The target was a DUF1269 domain-containing protein, or possibly one domain of it. The site engaged by a 77-residue helical minibinder spanned a loop at the target's N-terminus, neighbouring β-strands, and a loop and helix rich in acidic residues. All structures and outcomes here were computed by a predictive model, not measured, and real binding may differ.

Target sequence: MTAPVFAGPVDYAVFTFPLGASLHSGLLAVRERVSAGMIDVLDIDAVRRGDDDRGERMPLPEVLDVDHPDIQQLVAAQSFLLDDEDLTDIATELGASRYALVIVYEDRSLAPAAEAFALAGGLELFSGAMDIADLQTVVEKEDIS

Starting binder sequence: SIEELFKEFKEKIKEEIKKFKEEGLTPEEMRAAVYEIIKEYIKRYSAINGVKLIKKAELFHELYSIYEELLQEYYNQ

The binder's second helix lay against the target's Asp40, Leu42 and the loop around Leu81, while its third ran from the target's Asp86 past Tyr12 and Val10 to the N-terminus. Each trial introduced mutations into the parent sequence, meaning the best binder up to that point.

In the first trial, G50N+K52N was predicted to impair binding severely. Lys52, in a binder loop, had formed a salt bridge with the target's Asp89, whereas neutral Asn52 only grazed Asp86. Position 50 made little contact either way. Losing a positive charge beside this acidic patch was a plausible cause, although the binder's Tyr35 also let go of the target's Asp40. The parent sequence was retained.

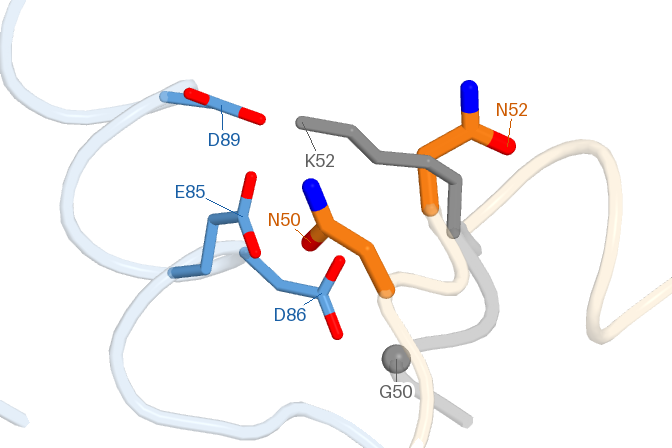
K52N+G50N near the target's Glu85, Asp86 and Asp89, with old side chains gray, new ones orange and target residues blue. In every panel, a dashed line is a polar contact in that particular model; the text counts only contacts that most of the models share.

F60A+H61M, in the third helix, made the modelled interaction much weaker and was dropped. Phe60 had covered the target's Val10 and Leu42, but alanine reached only Val10. His61 had rested along target residues Ala7 to Val10, hydrogen bonding to that backbone and to Ser127. Methionine kept just the packing on Pro9 and Val10. Either lost ring could have mattered.

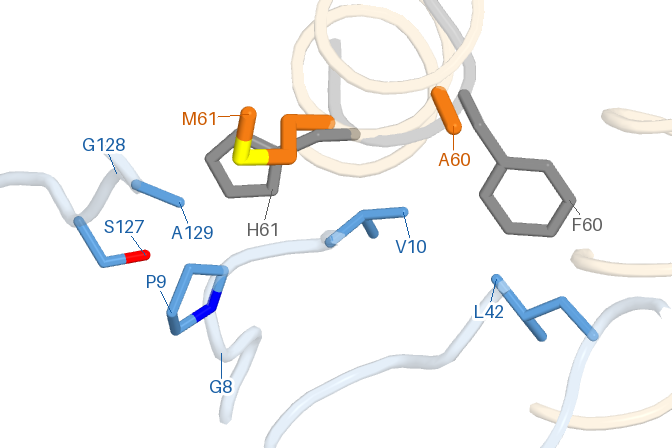
H61M+F60A beside the target's Gly8, Pro9, Val10, Leu42 and Ser127.

I54E+Q72N was superior by the score and became the parent sequence. Glu54 packed on the target's Tyr12 as isoleucine had, though it brought a negative charge near Asp134. The shorter Asn72 only brushed the target's Val5, on which glutamine had packed. These contacts did not explain the gain.

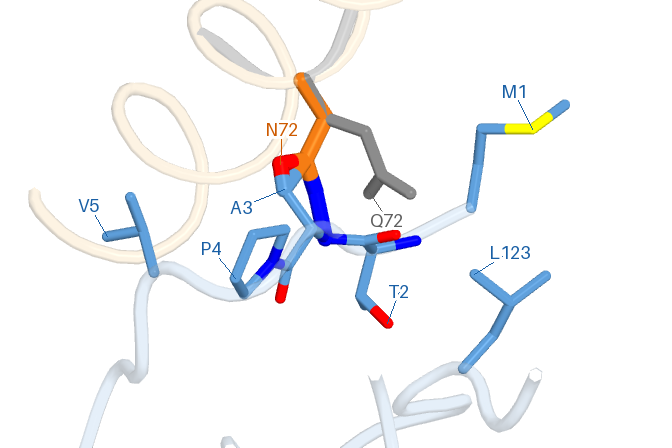
Q72N beside the target's Ala3, Pro4 and Val5.

With Y35N+K39E, the binder was predicted to bind far worse, and the parent sequence stood. Tyr35, in the second helix, had hydrogen bonded to the target's Asp40 and Glu106 while packing on Asp40 and Leu42. Asparagine scarcely reached this surface. Glu39 still touched the target's Ser79 and Leu81, but lost the lysine's packing and backbone hydrogen bond at Leu42, and added negative charge to an acidic site.

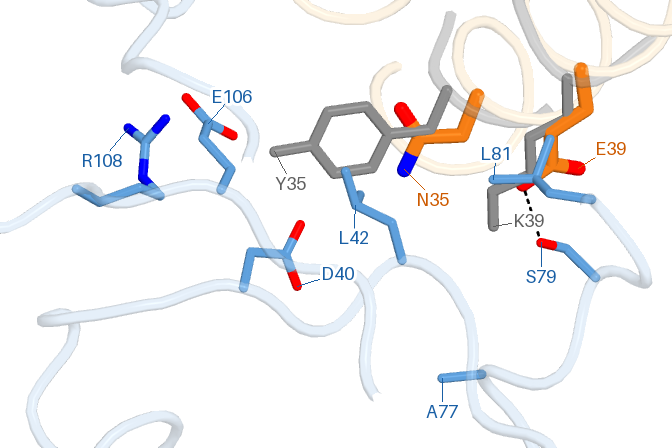
K39E+Y35N with the target's Asp40, Leu42, Ser79, Leu81 and Glu106.

K39Y+E68F was inferior by the score and was set aside. Tyr39 preserved the backbone hydrogen bond to the target's Leu42, but lost the hydrogen bond to Ser79 and the packing on Leu81. In the third helix, Phe68 lay on the target's Pro4, Val5 and Phe6, where glutamate had touched Val5 and Ala7 near Glu124. Any benefit of removing that like-charge pairing was apparently outweighed.

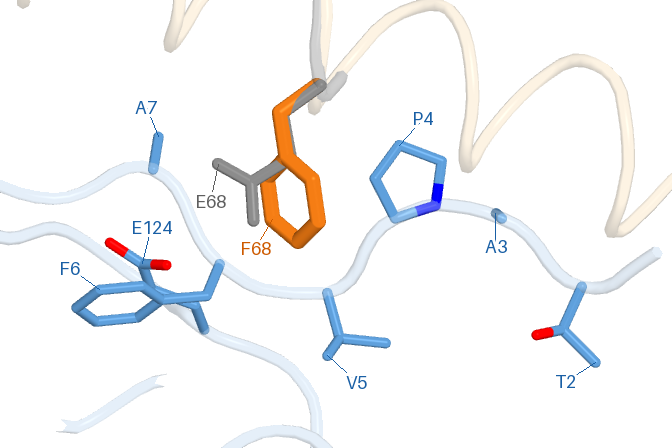
E68F along the target's Pro4, Val5, Phe6 and Ala7, with Glu124 also drawn.

The modelled interaction also got weaker with K43R+L71G, which was not kept. Arg43 maintained the lysine's contacts with the target's Ser79 backbone and Leu81, but no longer packed on Phe80. Gly71 gave up the leucine's packing on the target's Val5, and glycine also tends to destabilize helices.

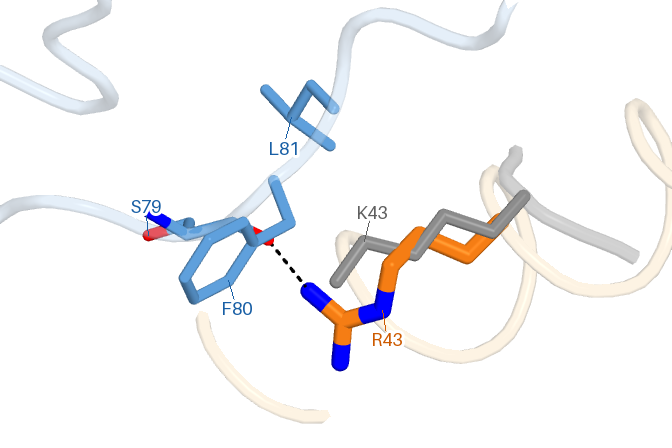
K43R next to the target's Ser79, Phe80 and Leu81.

E54M+H61V was predicted to bind much worse and was discarded. Met54 hardly met the target's Tyr12, on which glutamate had packed. Val61 touched only the target's Val10, losing the histidine's packing from Ala7 to Pro9 and its hydrogen bonds to Gly8 and Ser127. A short, branched side chain seemed unable to span this loop.

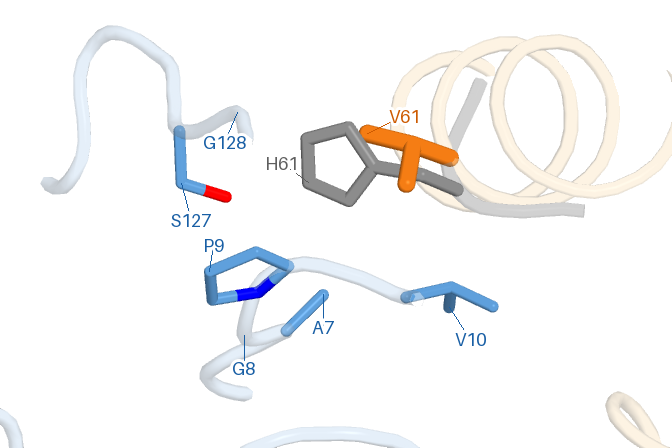
H61V facing the target's Ala7, Gly8, Pro9, Val10 and Ser127.

P27N+A57V+H61Y+E68V was predicted to improve binding, and all four mutations entered the parent sequence. Val57 extended alanine's contact with the target's Val10 to Asp11 and Tyr12. Tyr61 covered the target's Ala7 to Val10 without the histidine's hydrogen bonds, suggesting that a ring's packing could suffice. Val68 added contact with the target's Phe6 and removed the charge near Glu124. Position 27 had no persistent contact before or after. Broader nonpolar packing may have helped, but no single mutation could be credited.

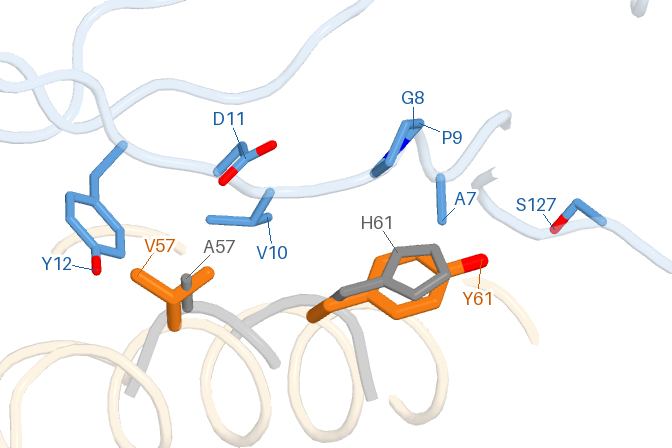
H61Y+A57V over target residues Ala7 to Tyr12, with Ser127 also drawn.

R31P+Y35D weakened the modelled interaction sharply, leaving the parent sequence in place. Arg31 had formed a salt bridge with the target's Asp40 and packed on Arg108. Proline made no lasting contact and may have strained the second helix. Asp35 replaced the tyrosine's hydrogen bonds and packing with a negative charge close to the target's Asp40, where repulsion would be expected.

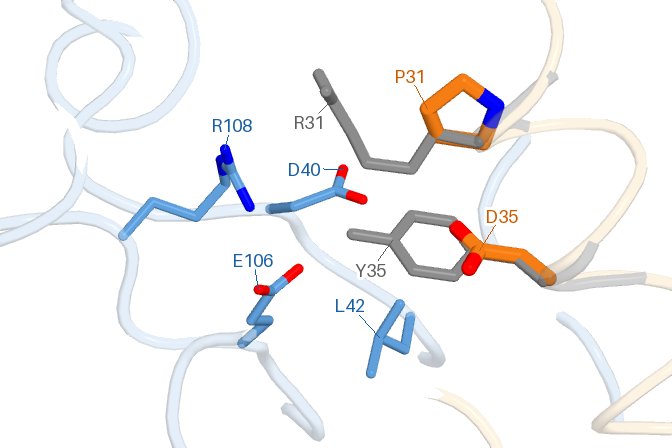
Y35D+R31P opposite the target's Asp40, Leu42, Glu106 and Arg108.

The next trial, E54D+Y61M, was predicted to impair binding and was not adopted. Asp54 kept the packing on the target's Tyr12 and added a hydrogen bond to it. Met61, however, lost the tyrosine's contacts with the target's Ala7 and Gly8, again pointing to the value of a ring there.

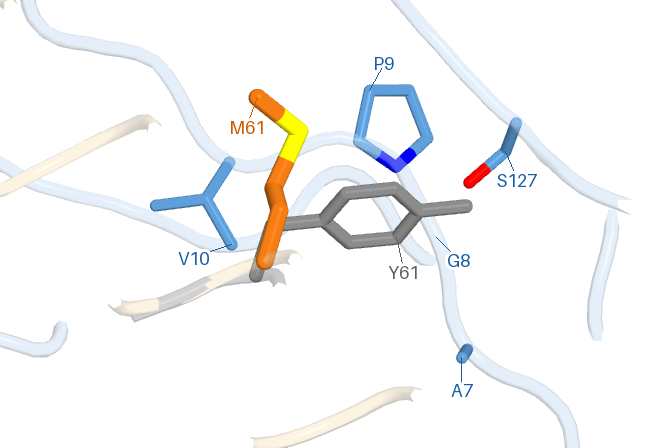
Y61M beside the target's Ala7, Gly8, Pro9 and Val10.

L53I+V68I left predicted binding essentially unchanged, so the parent sequence stayed. At the start of the third helix, Ile53 reproduced the leucine's packing on the target's Tyr12, Leu82 and Asp86, along with its backbone hydrogen bond to Asp86. Ile68 held the target's Val5 and Phe6 but not Ala7. These similar aliphatic side chains appeared to be tolerated.

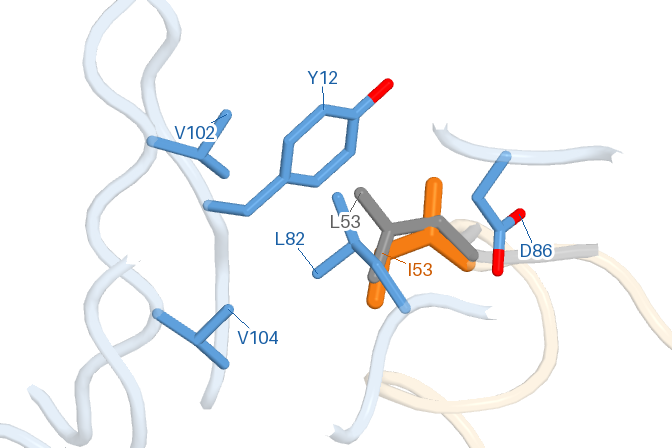
L53I among the target's Tyr12, Leu82 and Asp86.

V57S+Y61H+Y64M+N72Q was about level by the score and was not carried forward. Ser57 touched only the target's Val10, giving up Asp11 and Tyr12. Met64 loosened the tyrosine's packing on the target's Ala7 and Glu106, and Gln72 lost a backbone hydrogen bond that Asn72 had by then formed with Val5. His61 kept the ring's packing and restored hydrogen bonds to the target's Gly8 and Ser127, perhaps offsetting those losses.

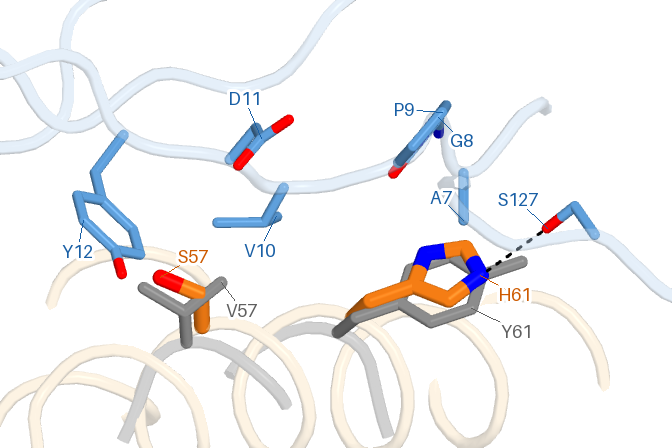
Y61H+V57S against target residues Ala7 to Tyr12 and Ser127.

Y35W+L53F proved far inferior by the score and was abandoned. Phe53 kept the leucine's contacts and also reached the target's Val102 and Val104. Trp35 still packed on the target's Leu42, but lost the tyrosine's hydrogen bonds to Asp40 and Glu106, while the binder's Lys39 came away from Leu42 and Leu81. The added bulk may have disturbed the fit of the second helix.

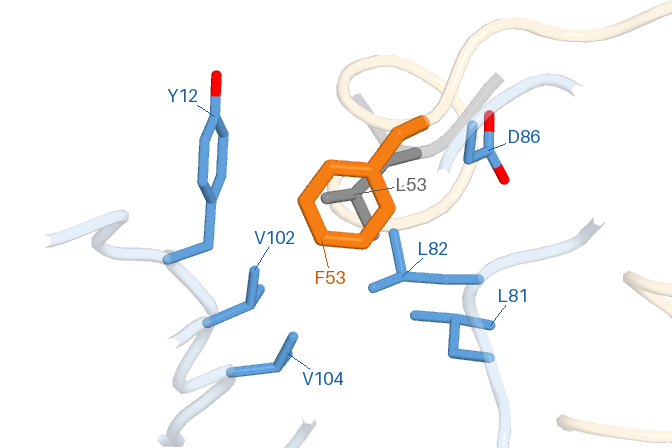
L53F with the target's Tyr12, Leu82, Asp86, Val102 and Val104.

Y64M+Y75R made the modelled interaction stronger and gave a new parent sequence. Both positions, in the third helix, actually lost packing: Met64 only skimmed the target's Ala7 and Glu106, and Arg75 only skimmed Thr2 and its neighbours. Meanwhile, the binder's Arg31 switched its salt bridge from the target's Asp40 to Glu106 and gained a hydrogen bond to the Phe6 backbone. That rearrangement, or the extra positive charge facing an acidic protein, might account for the gain.

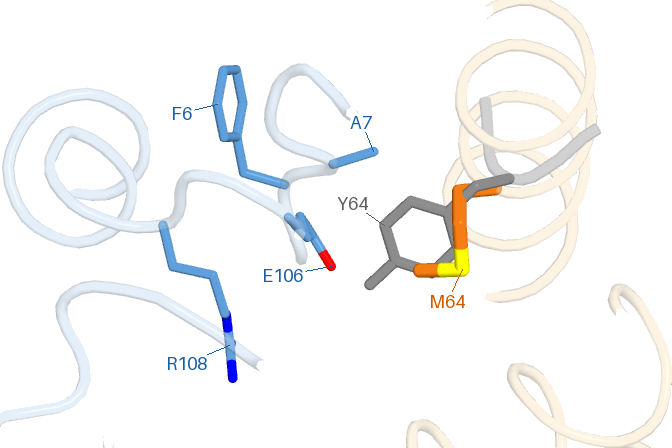
Y64M near the target's Phe6, Ala7, Glu106 and Arg108.

R31F+E54K was predicted to bind worse and was not retained. Phe31 still packed on the target's Arg108, but could make neither the arginine's salt bridge nor its hydrogen bond. Lys54 scarcely contacted the target's Tyr12, to which Glu54 had been hydrogen bonded in this parent sequence. Added positive charge was therefore no general remedy.

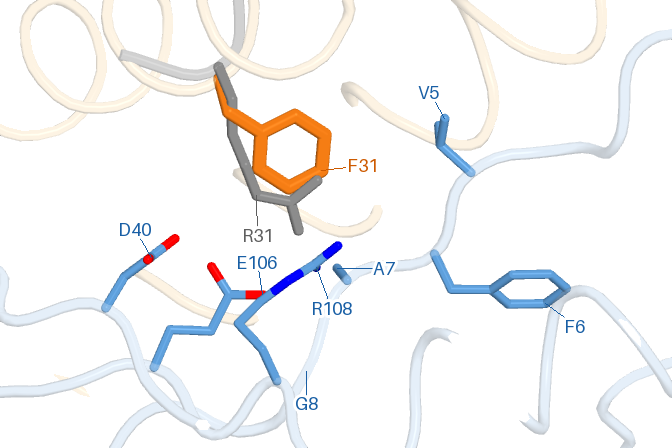
R31F by the target's Phe6, Asp40, Glu106 and Arg108.

R31I+K43E was predicted to impair binding greatly, and the parent sequence held. Ile31 kept none of the arginine's contacts. Glu43 lost the lysine's hold on the target's Ser79 backbone and Leu81, and the binder's Lys39 also detached from Leu42. Stripping two positive charges from the second helix probably suited this acidic surface poorly.

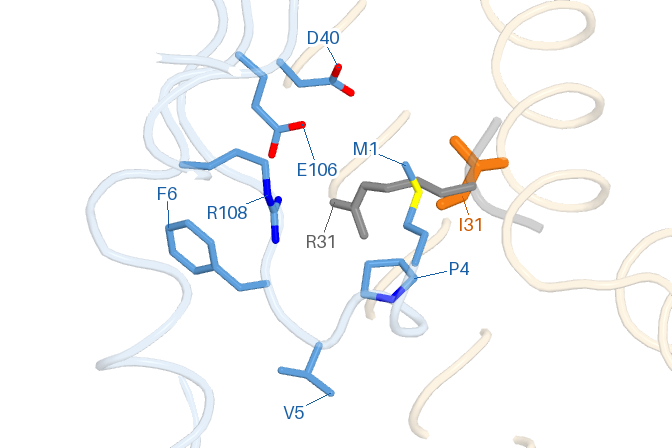
R31I opposite the target's Phe6, Asp40, Glu106 and Arg108.

The best design overall carried P27N+I54E+A57V+H61Y+Y64M+E68V+Q72N+Y75R. It was predicted to bind far better than the starting binder, with a confidently modelled interface.

Final binder sequence: SIEELFKEFKEKIKEEIKKFKEEGLTNEEMRAAVYEIIKEYIKRYSAINGVKLEKKVELFYELMSIYVELLNEYRNQ

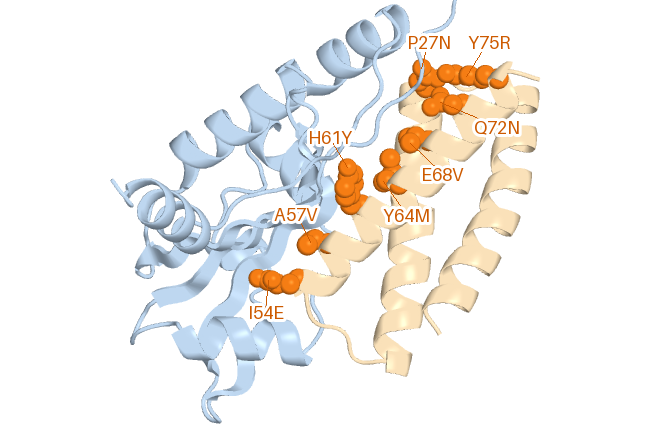
The whole final complex, with the target pale blue, the binder pale orange and side chains that differ from the start as orange spheres.

Because mutations were always combined, preferences at single positions remained inferences. On the binder's second helix, the predictions favored Arg31 near the target's Asp40 and Glu106, Tyr35 hydrogen bonding to both, and lysines at 39 and 43 against Leu42 and the Ser79 to Leu81 loop. Binder Lys52 and the unmutated Lys56 supplied salt bridges to the target's Asp83, Asp86 and Asp89.

On the third helix, the predictions favored leucine or isoleucine at 53, glutamate at 54 beside the target's Tyr12, Phe60 over Val10 and Leu42, and tyrosine or histidine at 61 along Ala7 to Val10. Valine at 57, valine or isoleucine at 68, and Leu71 provided further nonpolar packing. The predictions argued against acidic residues at 35, 39 or 43, replacing Arg31, Tyr35 or Lys52, removing the rings at 60 and 61, and placing proline or glycine within the contacting helices.